# Nanobody edits against ZapA

The target was cell division protein ZapA from Spirochaetales.

Target sequence: MGKLKIEMLGTSFTIQANEDNEYLEKLLGYYKRITDDVNKIDSIKNPLQTAILSGIMICDELYKEKQAKVAMENGEYVPVENDMDTLEIERRTQNMIDKIDKVL

Starting nanobody, numbered sequentially along the chain: QVQLVETGGGLVQAGGSLRLSCVASGGNAIITFMGWFRQAPGKERDFVAGIRWYLGSTYYQDSVKGRFTISRDNAKNTVYLQMNSLKPEDTAVYYCKAKVFVVGDGLEEVDVWGRGTLVTVSS

Computed backbone of the complex, before any changes:
Amino acid sequence: MGKLKIEMLGTSFTIQANEDNEYLEKLLGYYKRITDDVNKIDSIKNPLQTAILSGIMICDELYKEKQAKVAMENGEYVPVENDMDTLEIERRTQNMIDKIDKVL
Amino acid sequence: QVQLVETGGGLVQAGGSLRLSCVASGGNAIITFMGWFRQAPGKERDFVAGIRWYLGSTYYQDSVKGRFTISRDNAKNTVYLQMNSLKPEDTAVYYCKAKVFVVGDGLEEVDVWGRGTLVTVSS
């Protein structure tokens, strides 16, 4: 059972989980890297906005990783970005998204 | 405004190695992806390697797997491409690309490209 004290964005609290401390510290480190970058943006001065935008950035990476995983399982070339190479990558990404909906 | 500057290109013998670097600069933006593309004379620009900025997942075109390694240093806003066992077919202009969210009144996702660095592999 792991225990982690979180001190960031003007707040402090402790979490517990059925994970070891090393894992919980990795999660916090990952999140802090994102919040540190978001916190440097001049137009974002509210800690709640920092936390929400950081969460959106994590969701963006998660969704893109899920799309890449499904494409690999279907034996297709993995586009890392929807518009990474728009001249060579047509609407093949949309075709893979349609297949993802069918599998999930 | 985010700007990308590539360095490390040059002339190398087949079987040799090169290391490319791309530094991103500019404020009020969040990098979410960085990668490398290449364009040989008379050909279209092709994906080479990419890395998700925070997660760290890496992606490679099949023709470079095992020979090229992408890495990043988040603190320096820098992505690297280590190119080993180079072949004449690898000759191209190599472009760095970043996908960024630019934060102003709202959030806008944009692609930013570098000017490119020439890699020439002689036989």
């Amino acid at each position: 059972m792991g225990k982690l004290k979180i001190e960031m964005l003007g707040t402090s609290f402790t979490i517990q989980a059925n994970e070891d401390n090393e894992y919980l510290e990795k999660l916090l480190g990952y999140y802090k890297r994102i919040t540190d970058d978001v916190n440097k943006i001049d137009s974002i001065k509210n800690p709640l906005q920092t936390a929400i935008l950081s969460g959106i950035m994590i969701c963006d990476e998660l969704y893109k990783e899920k799309q890449a995983k499904v494409a690999m399982e279907n034996g297709e070339y993995v586009p890392v970005e929807n518009d990474m190479d728009t001249l060579e990558i047509e609407r093949r990404t949309q075709n893979m998204i349609d297949k993802i909906d069918k599998v999930l | 405004q985010v700007q990308l500057v590539e360095t490390g290109g040059g002339l190398v013998q087949a079987g040799g190695s090169l290391r490319l670097s791309c530094v991103a600069s500019g404020g009020n933006a969040i990098i979410t992806f960085m990668g490398w593309f290449r364009q040989a004379p008379g050909k279209e620009r092709d994906f080479v390697a990419g890395i998700r900025w925070y997660l760290g997942s890496t992606y490679y075109q099949d023709s470079v797997k095992g020979r090229f390694t992408i890495s990043r240093d988040n603190a320096k806003n820098t992505v690297y491409l280590q190119m080993n066992s180079l072949k004449p077919e690898d000759t191209a202009v190599y472009y760095c690309k970043a996908k960024v969210f630019v934060v102003g009144d709202g959030l806008e996702e944009v692609d930013v490209w570098g000017r490119g660095t020439l890699v020439t592999v002689s036989s």

Every structure and effect described here came from computational prediction, not measurement.

Design 1. The predicted outcome of Ile30→Leu + Thr32→Ser, both in CDR1, was improved engagement of the target. Leu30 kept isoleucine's contacts with target Val38, Ile41 and Met57 and added Asp37 and Leu53, perhaps filling this largely hydrophobic patch better. Ser32, like threonine, only grazed the target. Neither edit was tested alone, and both entered the working design.

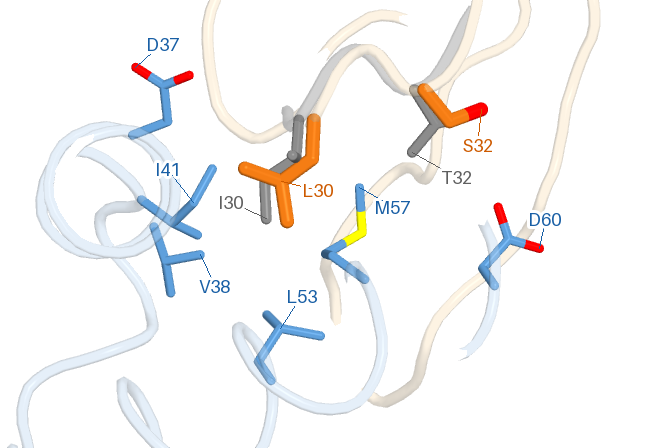
Ile30→Leu + Thr32→Ser, with old side chains gray, new ones orange, and target Asp37, Val38, Ile41, Leu53, Met57 and Asp60 blue. Here and below, any dashes link polar atoms that lie close in one sampled model; only those that persist from model to model count as bonds in the text.

Design 2. The modelled interaction with the Ile31→Leu + Leu55→Met variant was essentially unaffected. Either residue at binder position 31 only brushed target Met57. In CDR2, Met55 kept leucine's contact with target Glu65 and its backbone hydrogen bond to Glu61, and added packing against Glu61 without evident benefit. Neither edit was kept.

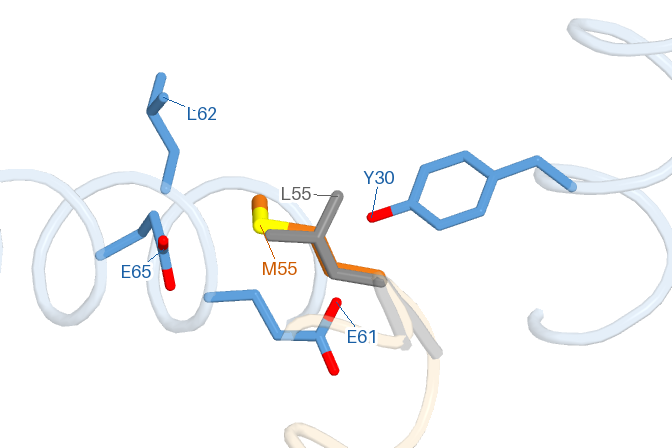
Leu55→Met beside target Tyr30, Glu61, Leu62 and Glu65.

Design 3. On this prediction, Arg52→Leu + Lys99→Glu would make binding stronger. Leu52 gave up arginine's salt bridge to target Glu65 and lay against both Lys64 and Glu65. In CDR3, position 99 switched its salt bridge from target Glu81 to Lys64. The pose shifted, binder Ser32 gained hydrogen bonds to target Asp60 and Lys64, and binder Leu55 reached target Tyr30. Less positive charge around Lys64 may have helped. Both edits were carried forward.

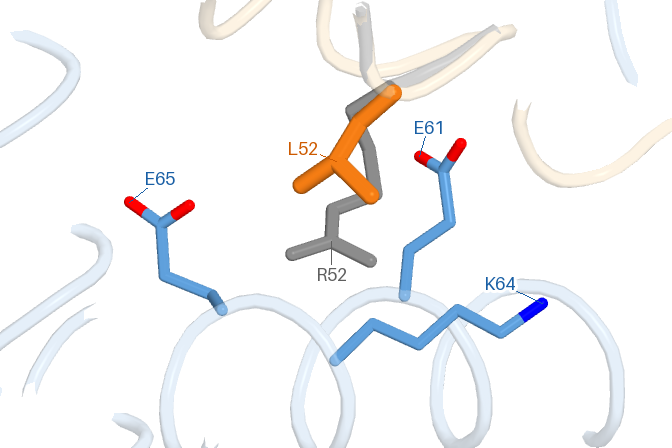
Arg52→Leu near target Glu61, Lys64 and Glu65, with the old binder laid onto the new pose.

Design 4. With Leu55→Tyr, predicted affinity stayed about level with the working design. Tyrosine touched target Tyr30 and made a backbone hydrogen bond to target Glu61, just as leucine had, so the ring appeared to offer nothing extra. Leu55 stayed.

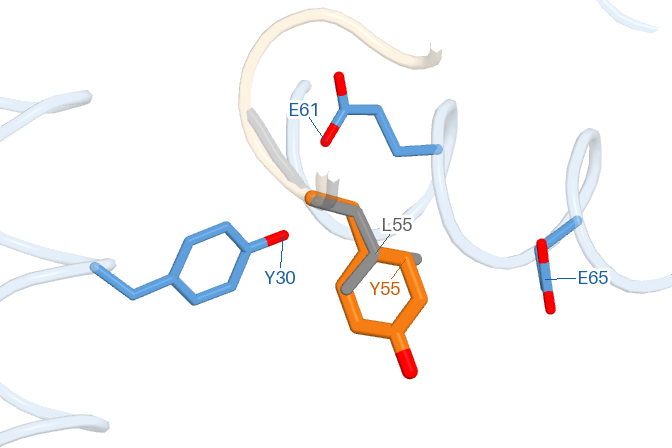
Leu55→Tyr near target Tyr30, Glu61 and Glu65, with the old binder superimposed on the new pose.

Design 5. The computed result of Tyr59→Pro was a loss of engagement. Tyrosine had rested against target Ala68 and Met72, whereas the much shorter proline made no lasting contact. Binder Leu55 also lost target Tyr30, although binder Tyr54 gained target Met57. The edit was dropped.

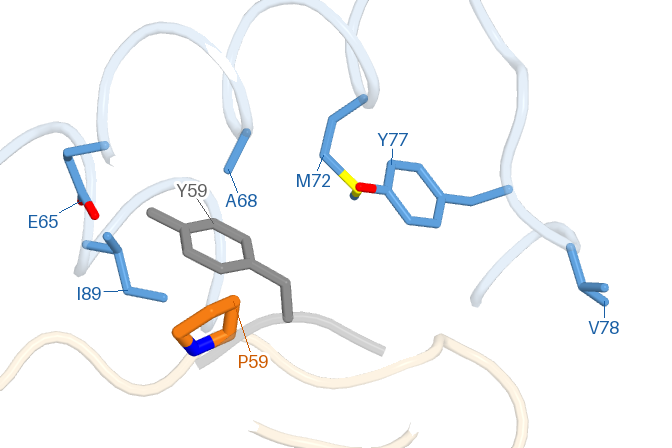
Tyr59→Pro with target residues including Glu65, Ala68 and Met72.

Design 6. The predicted interaction with the Phe33→Ala + Tyr54→Arg variant suffered. Tyr54 had nestled among target Tyr30, Arg33, Ile34, Asp37 and Glu61. In a shifted pose, arginine formed salt bridges to Asp37 and Glu61 but packed against only Ile34 and Glu61, suggesting that charge pairing could not replace the ring's broad contact. Ala33 also lost a faint contact with target Lys64, so the cause was not isolated. Both edits were discarded.

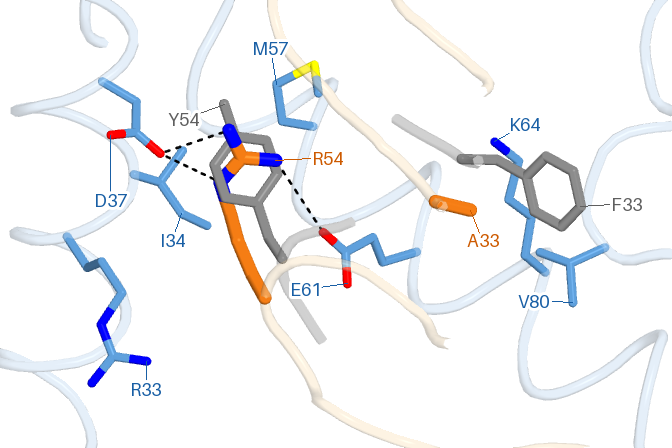
Phe33→Ala + Tyr54→Arg with target Arg33, Ile34, Asp37, Glu61 and Lys64.

Design 7. Ala29→Gly + Ser32→Tyr was predicted to make binding far weaker. No reliable pose emerged, so the new contacts were unknown. Ala29 had only skimmed target Ile41, while Ser32 had hydrogen-bonded to target Asp60 and Lys64. Tyrosine may have been too bulky there, and glycine may have loosened the loop. Neither was adopted.

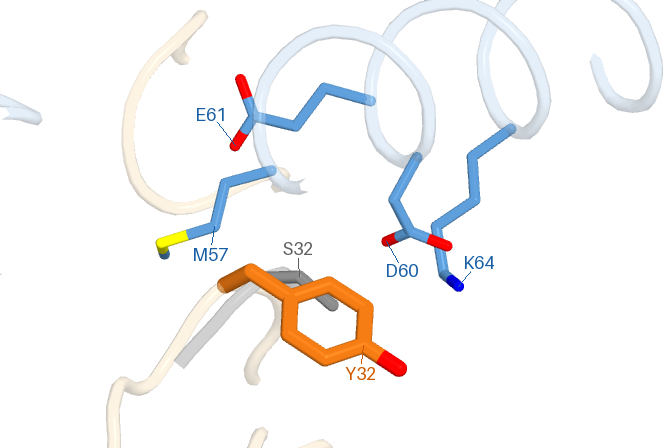
Ser32→Tyr with target Met57, Asp60, Glu61 and Lys64.

Design 8. With Asn28→Ile + Leu52→His, expected affinity fell far below that of the working design. Ile28 traded a hydrogen bond to the backbone of target Asp42 for packing against Ile41. His52 still touched target Lys64 but no longer Glu65. Binder Ser32 also lost its bond to target Asp60, and binder Leu55 left target Tyr30. These losses may have added up, and the pair was dropped.

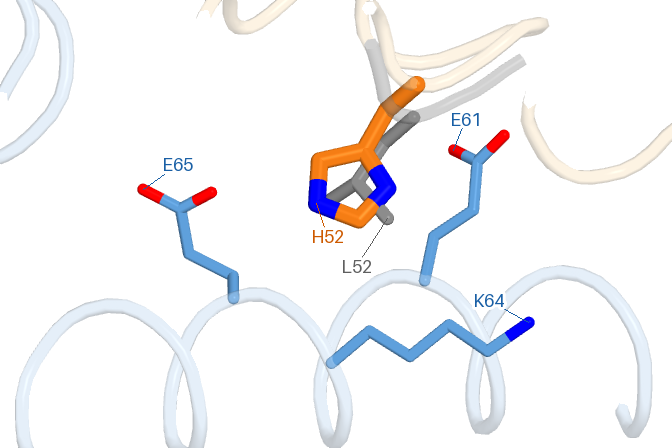
Leu52→His beside target Glu61, Lys64 and Glu65.

Design 9. The outcome of Asn28→Arg + Ser32→Asp was a loss in predicted engagement. Arg28 gave up the bond to the backbone of target Asp42. In a shifted pose, Asp32 formed a salt bridge with target Lys64 but sat near Asp60 and Glu61, whose negative charges probably repelled it. The working design was unchanged.

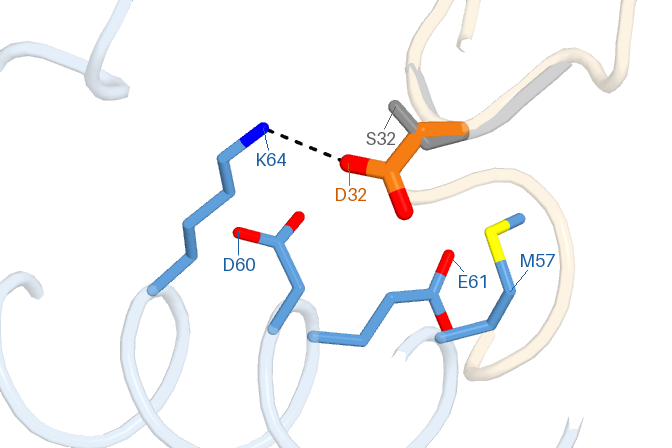
Ser32→Asp near target Asp60, Glu61 and Lys64, with the old binder laid onto the new pose.

Design 10. The interaction with the Ser32→Pro + Tyr54→His variant suffered in the prediction. Proline, lacking a hydroxyl, replaced serine's hydrogen bonds with packing against target Met57 and Glu61. His54 hydrogen-bonded to target Asp37 and Glu61, but the smaller ring no longer packed against Arg33 or Asp37. Binder Trp53 also lost its backbone hydrogen bond to target Glu61. Either edit could have been responsible, and neither was kept.

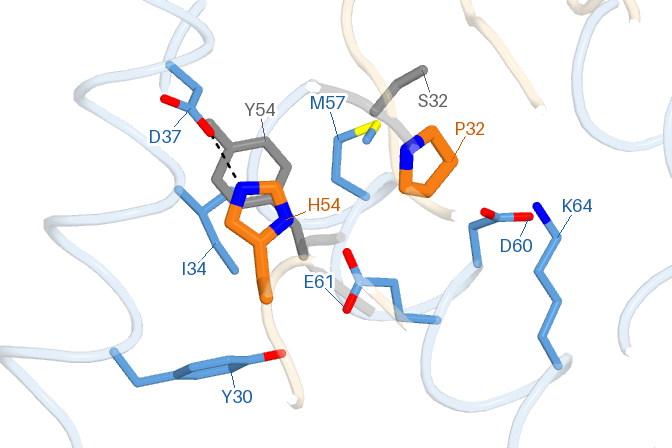
Ser32→Pro + Tyr54→His among target Tyr30, Ile34, Asp37, Met57 and Glu61.

Design 11. As modelled, Ala29→Tyr + Thr58→Gln would leave binding about the same. Binder position 29 still only brushed target Ile41, and position 58 made no persistent contact before or after. Both seemed peripheral, and the edits were set aside.

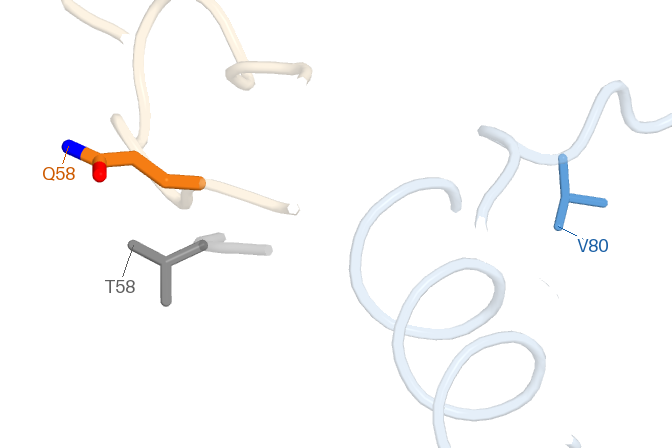
Thr58→Gln with target Val80.

Design 12. Leu30→Glu sharply lowered predicted affinity relative to the working design. Glutamate still lay against target Asp37, Val38, Ile41 and Met57 but lost Leu53. Placing a carboxylate among hydrophobic side chains, next to the acidic Asp37, was the likely cost. Leu30 was retained.

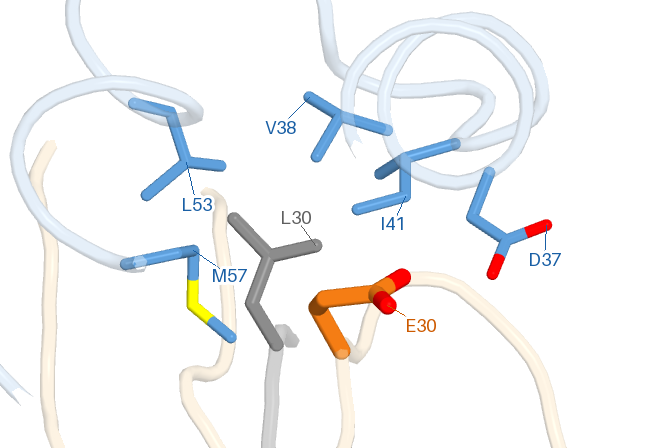
Leu30→Glu among target Asp37, Val38, Ile41, Leu53 and Met57.

Design 13. The computed outcome of Phe33→Arg was improved engagement. Phenylalanine had hardly reached target Lys64, whereas the binder's new Arg33 packed against it. The long, flexible side chain may have fitted better, although the contacts did not explain why two positive residues were tolerated together. The edit joined the working design.

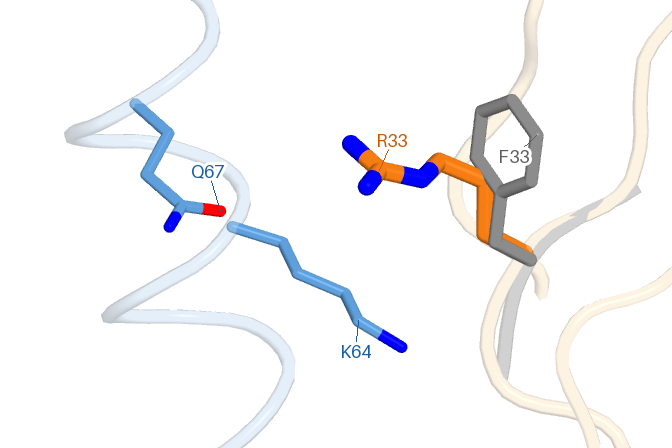
Phe33→Arg beside target Lys64 and Gln67.

Design 14. The modelled interaction with the Ser32→Thr + Arg33→Phe variant suffered badly. Thr32 kept the hydrogen bond to target Lys64 but not the one to Asp60, and Phe33 again only grazed Lys64. The loss exceeded the gain in design 13, suggesting that threonine's extra methyl group carried its own cost. Both edits were rejected.

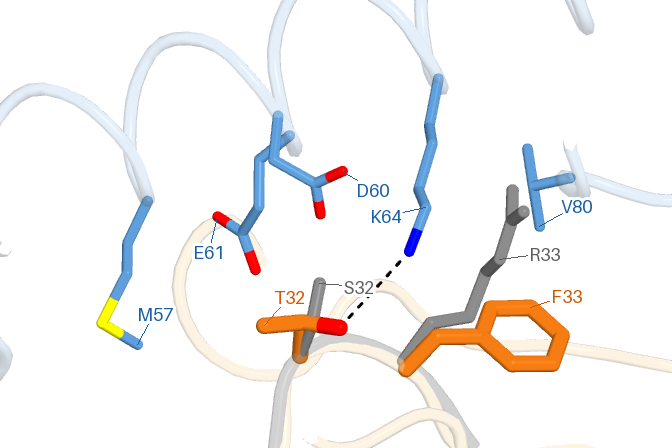
Ser32→Thr + Arg33→Phe near target Asp60, Glu61 and Lys64, with the old binder superimposed on the new pose.

Design 15. On this prediction, Leu52→Arg + Phe101→Arg would make binding much weaker. Arg52 regained its salt bridge to target Glu65. Phe101 had covered target Met57 and Asp60; arginine kept Met57 and paired with Asp60 but approached the positive Lys64. The pose shifted, binder Ser32 lost both hydrogen bonds, and binder Arg33 left target Lys64. The new salt bridges and other added contacts apparently could not compensate, and neither edit was kept.

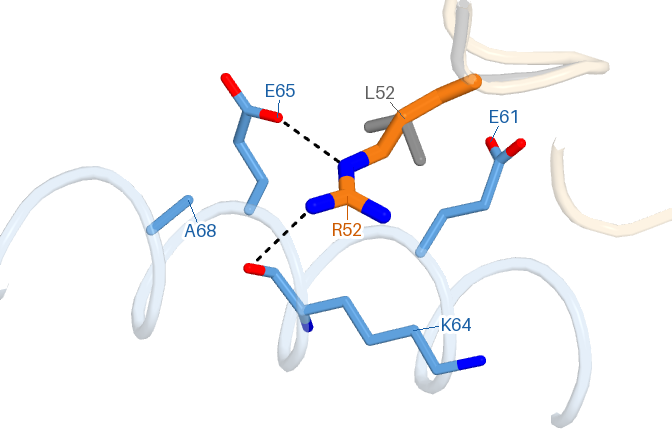
Leu52→Arg near target Glu61, Lys64, Glu65 and Ala68, with the old binder laid onto the new pose.

Design 16. With Ser32→Asn, expected affinity dropped far below that of the working design. Asparagine kept hydrogen bonds to target Asp60 and Lys64 and added packing against Lys64, so the contacts did not explain the result. The larger side chain may have fitted poorly. Ser32 stayed.

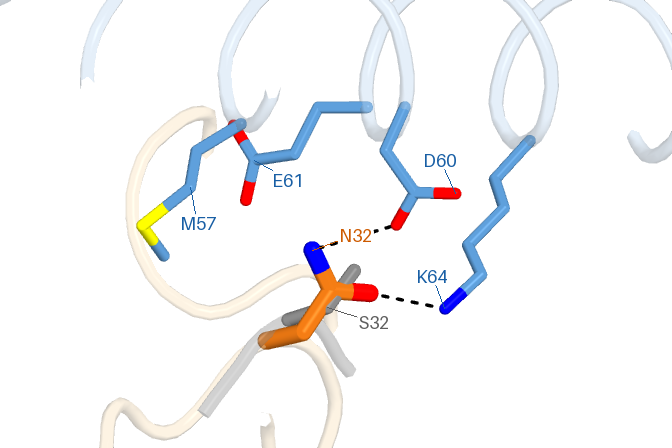
Ser32→Asn beside target Met57, Asp60, Glu61 and Lys64.

Design 17. The predicted result of Ala29→Val + Arg33→Gln was a loss of engagement. Val29, like alanine, scarcely met target Ile41, while Gln33 reduced arginine's packing against target Lys64 to a light touch. That was a plausible cause, though the edits were not separated. Both were dropped.

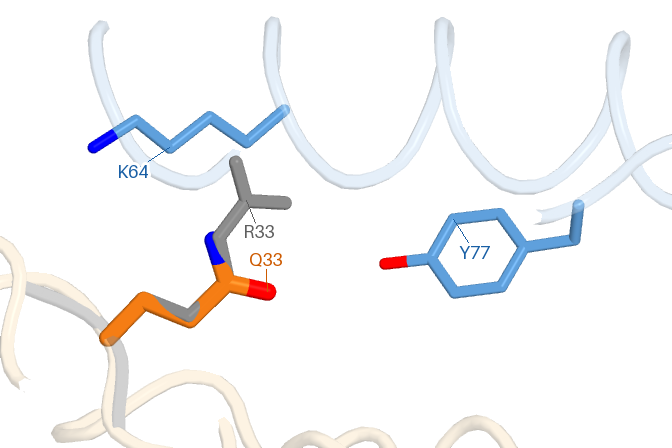
Arg33→Gln near target Lys64 and Tyr77, with the old binder superimposed on the new pose.

The best overall was design 13, carrying Ile30→Leu + Thr32→Ser + Phe33→Arg + Arg52→Leu + Lys99→Glu. Its predicted binding was far better than that of the starting nanobody, with moderate confidence in the modelled interface.

Final sequence: QVQLVETGGGLVQAGGSLRLSCVASGGNALISRMGWFRQAPGKERDFVAGILWYLGSTYYQDSVKGRFTISRDNAKNTVYLQMNSLKPEDTAVYYCKAEVFVVGDGLEEVDVWGRGTLVTVSS

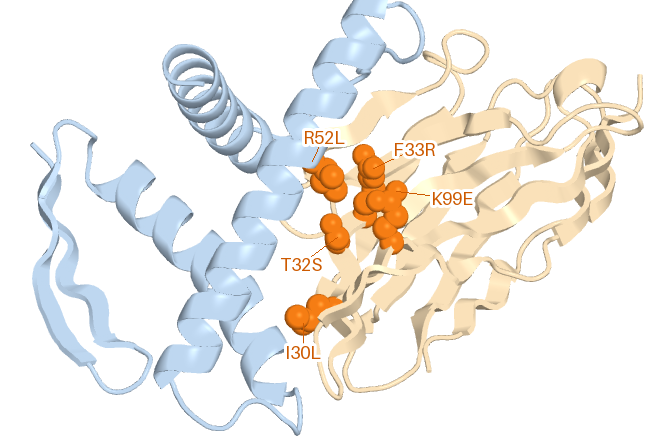
The final complex, with the target pale blue, the binder pale orange and side chains that differ from the start as orange spheres.

Against this target, the predictions favored a hydrophobic leucine at binder position 30, facing target Val38, Ile41, Leu53 and Met57. Around target Lys64 they favored the binder's small, hydrogen-bonding Ser32, its long Arg33, and the combination of nonpolar Leu52 with acidic Glu99. The binder's aromatic Tyr59 was preferred to proline. Its Tyr54, which spanned two helical stretches of the target, also appeared worth keeping, as did Asn28 and Phe101, though these three were changed only in paired edits. Binder positions 29, 31, 55 and 58 tolerated some substitution without gain.

The predictions disfavored glutamate at binder position 30 and every design that replaced Ser32, even with threonine or asparagine. They also disfavored designs that gained salt bridges at the expense of Tyr54's broad packing or Ser32's hydrogen bonds.